Researcher: A tryptophan sits in a strand of the target, next to a loop containing two prolines. The target is an NTP transferase domain-containing protein from Kineosporia, possibly just one domain of it, and the design is a 65-residue minibinder.

Target sequence: MTHLAAVVLAGGTGQRLGGVDKGALLVGGIPLLDGVLAATSSAVRTVVVGEPRPTARAVEWTREDPPGTGPLAGLMAGVQLLDPEVTPFTGVFATDLTHLTPADVDRLLNVLLETTDAEAALFRDAEGHRQPLAAIYRTSALLTALRDLAPLPGKPMRALVRALTITEVPDLGASTDCDTPEQLAALRAHP

Starting binder: MKRKIEIELFENEDEDTVRFKFKLKRDGKSPIRIEYFVLAKSEEERREILESFLEVVKSVLKRFQ

Folding the sequences together gives this model.
Amino acid sequence: MTHLAAVVLAGGTGQRLGGVDKGALLVGGIPLLDGVLAATSSAVRTVVVGEPRPTARAVEWTREDPPGTGPLAGLMAGVQLLDPEVTPFTGVFATDLTHLTPADVDRLLNVLLETTDAEAALFRDAEGHRQPLAAIYRTSALLTALRDLAPLPGKPMRALVRALTITEVPDLGASTDCDTPEQLAALRAHP
Amino acid sequence: MKRKIEIELFENEDEDTVRFKFKLKRDGKSPIRIEYFVLAKSEEERREILESFLEVVKSVLKRFQ
């Protein structure tokens, strides 16, 4: 049995829209965060990095210290809680992935399992951009890379991507996010 | 080696939530924080969530000396 953990990044400025936490925005009466939590329900542990809110399923909440010091600091705050021997794979997801499904998570995991020299499987969007916050990493490789990159505050996700052997997976829409009020309005019109 | 462990357990029956907080401080290291914040309507649900939280706390204490 392959055990997956999930780390969901919810606390940075890129996770806010119009002064509100994107994960708390409602689409069809459901917070965006809960959509990502549903998509990652195969994970045996889920850690959300951000300001805690009530959730329908129990998840672990944590925060980087000091708060708001960038995506790598947030990622380390979550991943450090995981035991690589128990969960050798860690999914890393932004809260605003509005189209992520359990099948998409399975696709990432299966590609990583089949690509033994890869340390991570990242979605690639239709524009060819790698999506490090829609991805599954080998947990031990992720921890090693984050430790090697320390100190982490202020460092971008691209520093992590450069430190790892990556395989790319076509996203087929799975890494679609919600970054603008126009995108939010469109999503609410067609949930 | 000195460790400070803080645990706070809150239940809000009006909102049907539990909020369980754990913080580990160690000299010269960043604090470790874990929090559950969960909708839980029944005593059975609240007990199950507490048991899960305590298992996570035990795991952290073993791994972070």

How do they meet?

Modeller: The binder's third strand pairs with the target's backbone at that tryptophan, Trp61, and at Thr55, while its helix reaches target residues Gln80 to Asp83. Every structure and outcome here is a prediction, with no binding measurements behind it.

Researcher: What does Ile34Gly do in the binder's third strand?

Modeller: It is predicted to be severely damaging. Ile34 rests against the target's Glu60 and Leu81, whereas the glycine variant has no reliable placement on the target. Glycine removes the nonpolar side chain and loosens the backbone, so both packing and strand stability may suffer.

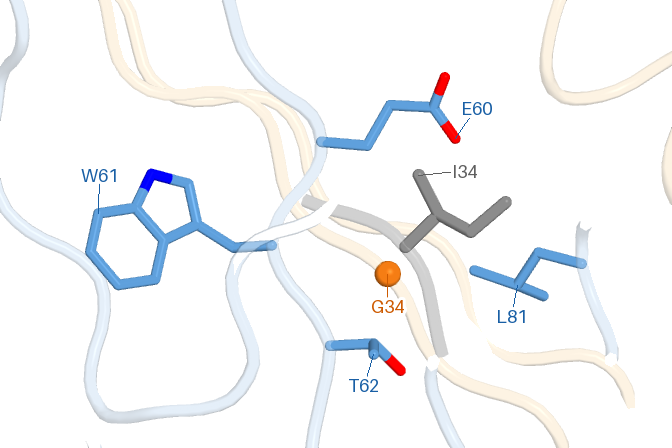
Ile34Gly overlaid on the earlier pose near target Glu60, Trp61, Thr62 and Leu81, with the old side chain gray, the new residue orange and the target blue. Each close-up shows one of several predicted models, with close polar atoms joined by dashes; the text counts only contacts that most of the models share.

Researcher: And Gln65Ala, at the binder's C-terminus?

Modeller: Predicted binding is weaker. Neither glutamine nor alanine keeps a lasting contact with the target, so the contacts offer no explanation.

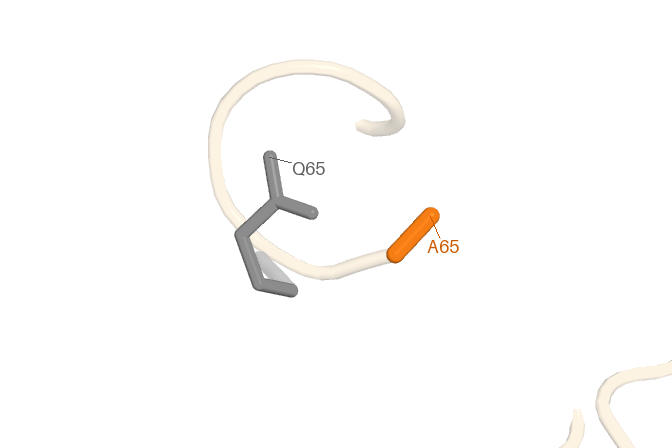
Gln65Ala, with no target residue near enough to show.

Researcher: How does Ile34Val fare?

Modeller: This mutation is predicted to be advantageous, and the variant becomes the current lead. Valine touches the target's Glu60 and Leu81 just as isoleucine does. It keeps the branched, strand-favoring shape that glycine lacks, and being one carbon smaller than isoleucine, it may fit more comfortably.

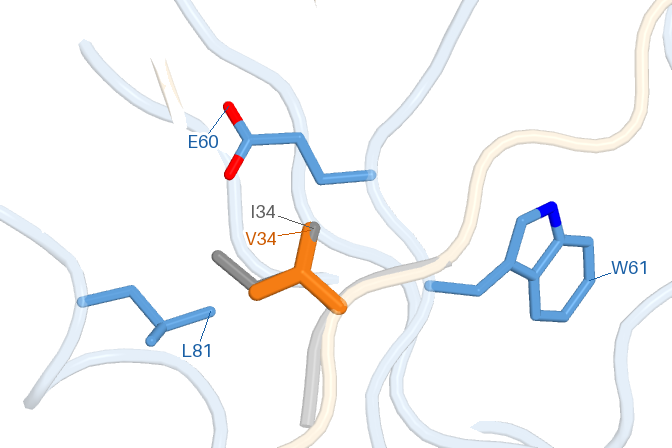
Ile34Val beside target Glu60, Trp61 and Leu81.

Researcher: What about its neighbor, with Arg33Asn?

Modeller: It is predicted to be tolerated, about level with the current lead, which keeps arginine. Asparagine preserves the hydrogen bond from the binder's backbone to target Thr62 and adds side-chain bonds to Thr62 and the backbone of target Arg63. These bring no clear gain, perhaps because they only replace bonds to water.

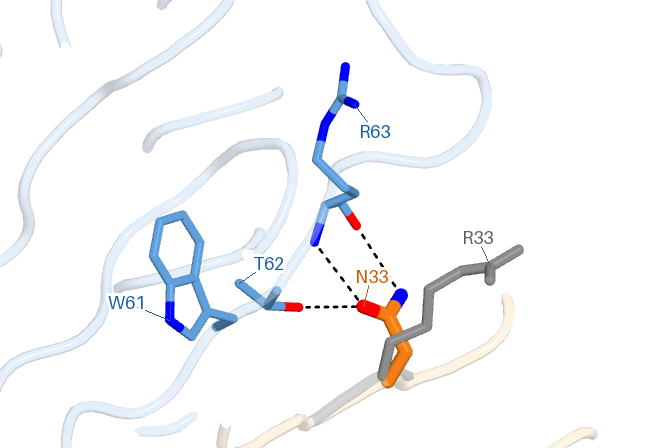
Arg33Asn with target Trp61, Thr62 and Arg63.

Researcher: Further along that strand, what comes of Phe37Val?

Modeller: Predicted binding is essentially unchanged, and phenylalanine stays. Phe37 lies against the target's Pro52, Arg53 and Pro54, and its backbone hydrogen-bonds to Thr55. Valine keeps that packing but loses the bonding. Binder Thr17, Val34 and Tyr36 also lose touch with target Pro54, Glu60 and Ala58, respectively, at surprisingly little cost.

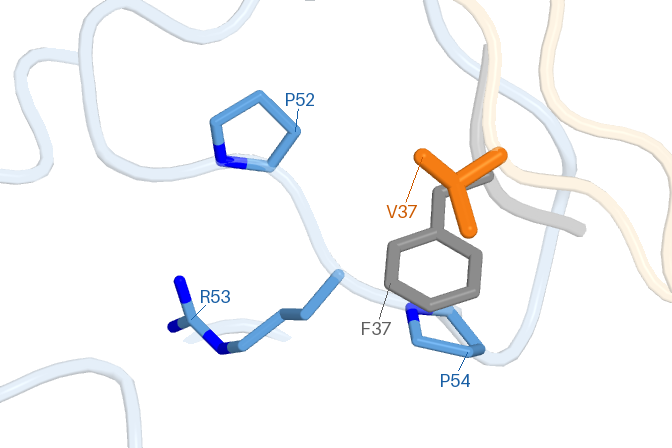
Phe37Val against target Pro52, Arg53 and Pro54.

Researcher: And Phe37Asn?

Modeller: That is expected to hurt badly. Asparagine still touches the target's Arg53 and Pro54, but loses Pro52 and the hydrogen bonding to Thr55. A small polar amide is probably a poor cover for nonpolar proline rings.

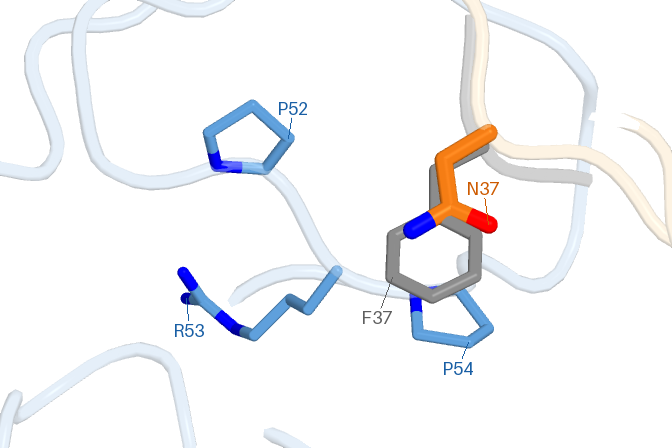
Phe37Asn near target Pro52, Arg53 and Pro54.

Researcher: What happens with Glu35Tyr, in the middle of the strand?

Modeller: Predicted binding is much weaker. Like glutamate, tyrosine packs against target Pro52 and pairs its backbone with Trp61. Elsewhere, binder Thr17, Val34 and Tyr36 lose the same contacts as with Phe37Val, so those losses alone cannot explain the drop. The added bulk or the missing negative charge may matter.

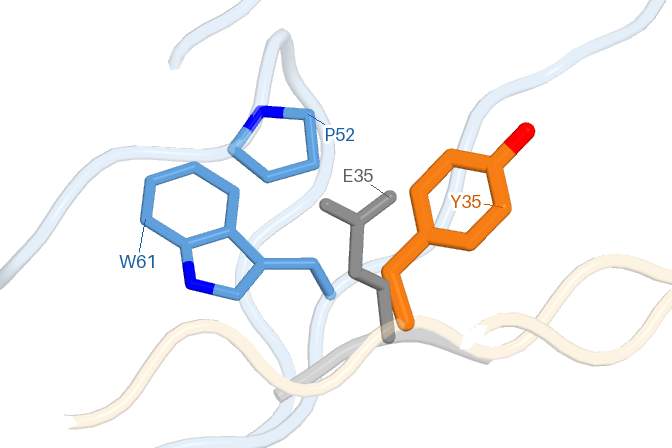
Glu35Tyr beside target Pro52 and Trp61.

Researcher: How does Phe37Asp compare with the current lead?

Modeller: It is predicted to be very damaging. Like asparagine, aspartate keeps the target's Arg53 and Pro54 but gives up Pro52 and Thr55, and binder Tyr36 also leaves target Ala58. No salt bridge to Arg53 appears that might offset the lost nonpolar surface.

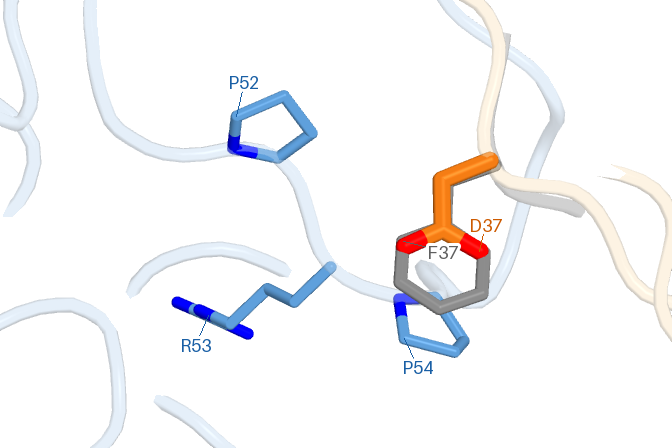
Phe37Asp with target Pro52, Arg53 and Pro54.

Researcher: What about Pro31Ser, in the binder loop before the strand?

Modeller: The mutation is expected to be neutral and is not carried forward. Proline leans on target Asp65, whereas serine hydrogen-bonds to it through backbone and side chain, and binder Ser30 gains a bond to its backbone. Packing and polar bonding seem roughly interchangeable here.

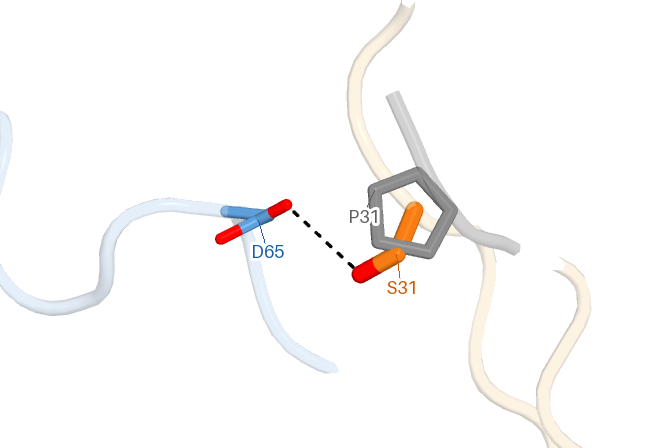
Pro31Ser next to target Asp65.

Researcher: What does the charge reversal Glu35Lys do?

Modeller: It is expected to hurt greatly. Glu35 contacts the target's Pro52 and Trp61, but with lysine no dependable binding pose emerges. A positive charge may be unwelcome beside a target loop that carries Arg53 and Arg57.

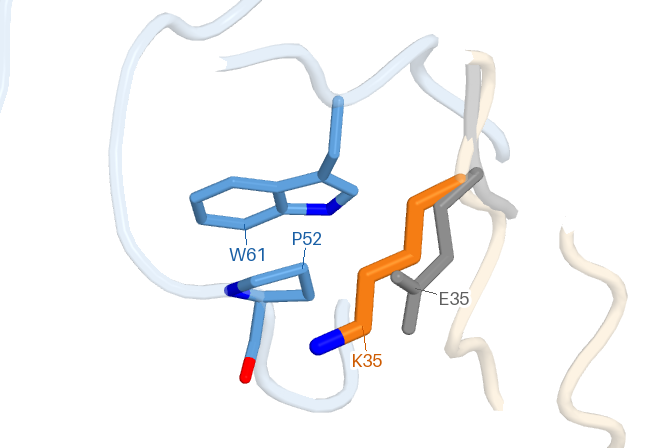
Glu35Lys superimposed on the earlier pose, near target Pro52 and Trp61.

Researcher: And Phe37Glu?

Modeller: Predicted binding is weaker, though the drop is smaller than with aspartate. Glutamate retains phenylalanine's contacts with target Pro52, Arg53 and Pro54, possibly thanks to its extra methylene. It loses the Thr55 bonding and the same surrounding contacts as valine, so its charge may be what separates it from that tolerated residue.

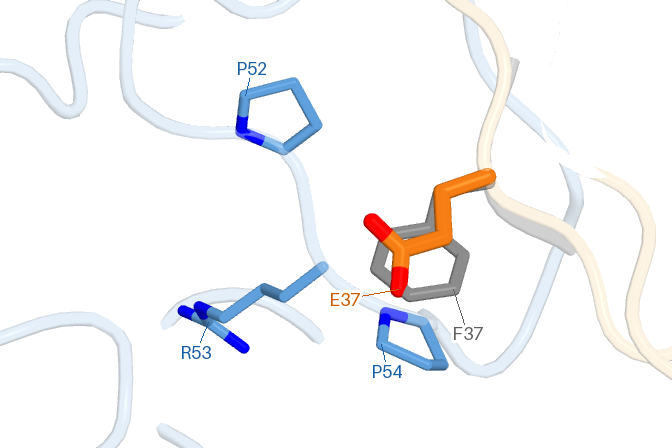
Phe37Glu against target Pro52, Arg53 and Pro54.

Researcher: What does the step to Tyr36Met bring, in the same strand?

Modeller: It is expected to help, and methionine joins Val34 in the current lead. Tyrosine packs against the target's Ala58, Val59 and Glu60, while methionine only grazes Val59 and Glu60. Binder Arg63 also loses its hydrogen bond to the backbone of target Leu81. Reduced contact does not explain a gain, though a flexible, unbranched side chain may let the strand settle better.

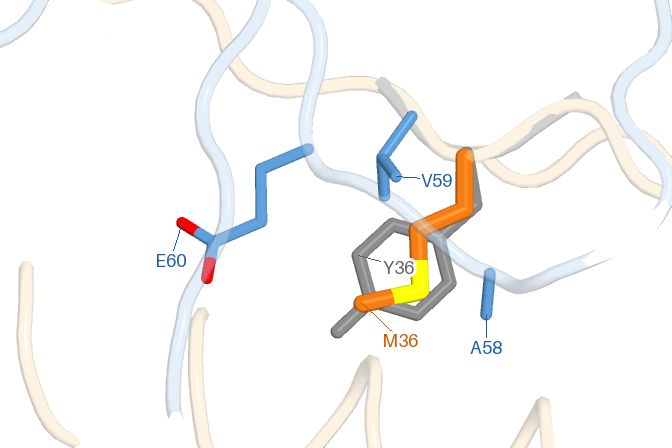
Tyr36Met beside target Ala58, Val59 and Glu60.

Researcher: And Phe64Asn, just past the binder's helix?

Modeller: It is predicted to be damaging. In the current lead, Phe64 rests on target Gln80, and asparagine holds no consistent contact. The broad ring probably supplies packing that a short amide cannot reach.

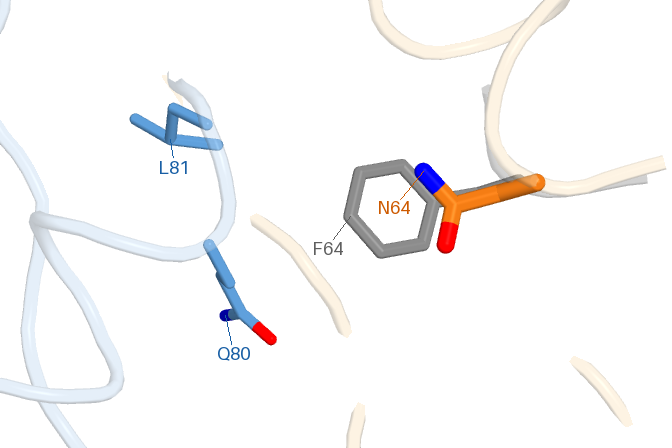
Phe64Asn near target Gln80 and Leu81.

Researcher: How does Met36Leu turn out?

Modeller: Predicted binding is far weaker. Leucine packs against target Glu60, where methionine only brushes Val59 and Glu60. Since tyrosine also touches more and fares worse than methionine, this spot may have little room for a ring or a branch.

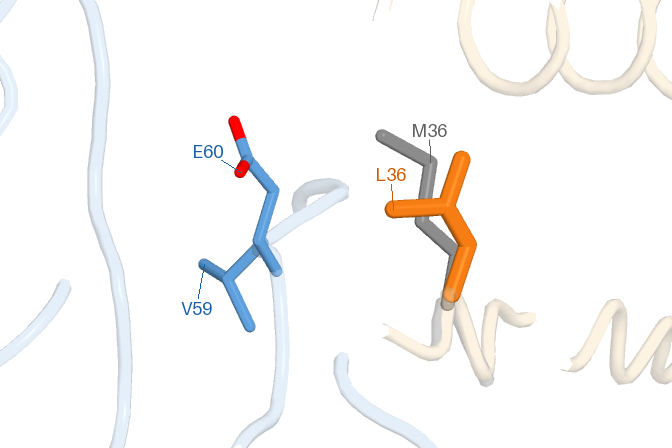
Met36Leu with target Val59 and Glu60.

Researcher: What does Glu35Lys do now that Met36 is next to it?

Modeller: It is again predicted to be severely damaging. Glutamate's contacts with target Pro52 and Trp61 give way to a complex with no trustworthy arrangement, so the problem persists with either neighbor.

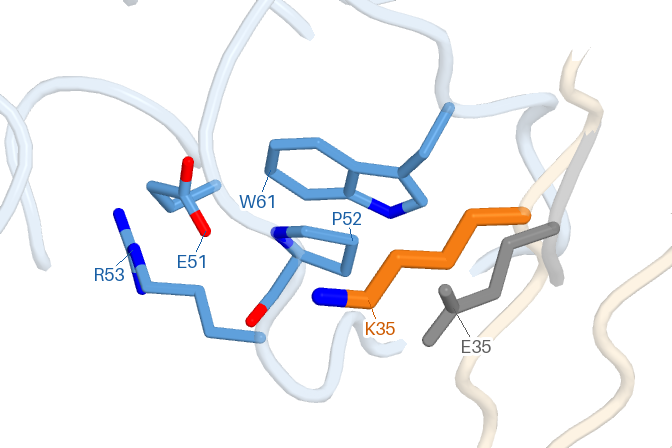
Glu35Lys overlaid on the earlier pose, among target Glu51, Pro52, Arg53 and Trp61.

Researcher: And Glu35Gln?

Modeller: This too is expected to hurt badly. Glutamine has almost the shape that glutamate sets against target Pro52 and Trp61, yet its position on the target is unresolved. Tyrosine, lysine and glutamine all remove the negative charge, which points to the carboxylate, although no salt bridge appears to confirm that inference.

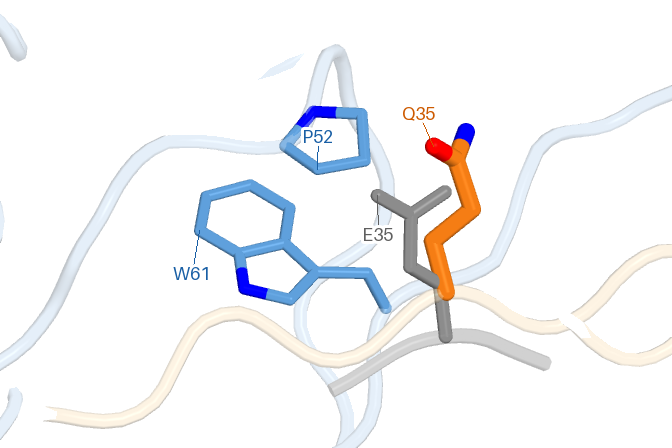
Glu35Gln placed on the earlier pose, beside target Pro52 and Trp61.

Researcher: What about Phe37Ile?

Modeller: Predicted binding is much weaker. Isoleucine still meets target Pro52, Arg53 and Pro54, but loses the hydrogen bonding to Thr55. Binder Leu39 also loses its backbone pairing and packing with Thr55, and Thr17 leaves Pro54, so this end of the strand seems to come loose. Valine is tolerated in the earlier Tyr36 design, so nonpolar character alone does not decide the outcome.

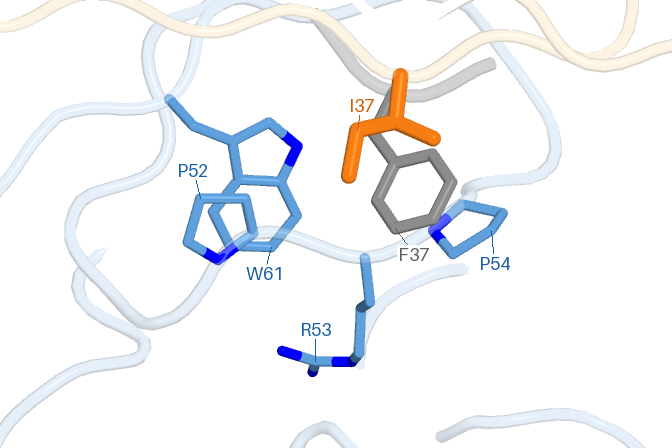
Phe37Ile with target Pro52, Arg53, Pro54 and Trp61.

Researcher: And Phe37Ala?

Modeller: It is predicted to be highly damaging. Alanine keeps target Arg53 and the backbone pairing with Thr55 but touches neither proline, and binder Leu39 loses its own pairing with Thr55. A methyl group is probably too small to span this surface.

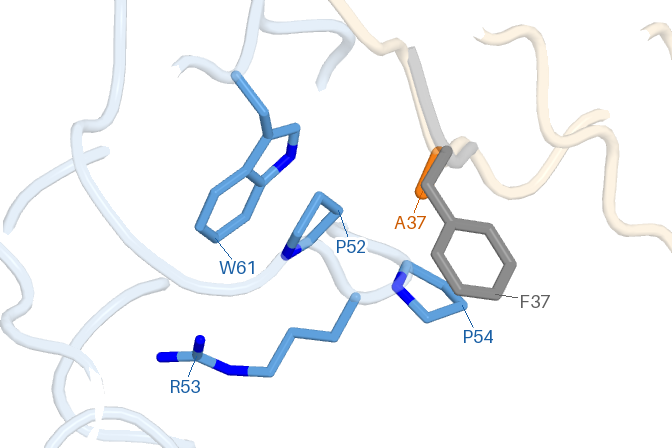
Phe37Ala near target Pro52, Arg53, Pro54 and Trp61.

Researcher: Which design is best overall?

Modeller: It is Ile34Val/Tyr36Met, with much stronger predicted binding than the starting binder and a confidently modelled interface.

Final binder: MKRKIEIELFENEDEDTVRFKFKLKRDGKSPIRVEMFVLAKSEEERREILESFLEVVKSVLKRFQ

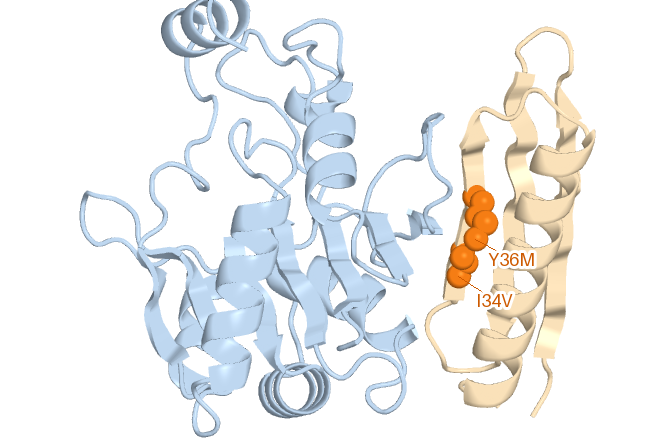
The final complex, with the target pale blue, the binder pale orange and the mutated side chains, Val34 and Met36, as orange spheres.

Researcher: So what does this target want from a binder?

Modeller: The predictions favor a strand that pairs with the target's backbone, through binder position 35 at Trp61 and positions 37 and 39 at Thr55. Along it, they favor a compact, branched valine at 34 against target Glu60 and Leu81, glutamate at 35 beside Pro52, and a flexible methionine at 36 that makes only light contact. Phenylalanine suits 37, covering target Pro52 to Pro54, with valine the only tested substitute that holds level. Away from the strand, they favor keeping binder Phe64 against target Gln80, and Gln65 over alanine for reasons that remain unclear.

The predictions argue against glycine at 34, losing the negative charge at 35, leucine at 36, and alanine, isoleucine or the tested polar residues at 37. Extra hydrogen bonds at 31 and 33 bring no computed gain, so fit and charge along the middle of the strand appear to matter more than added contacts.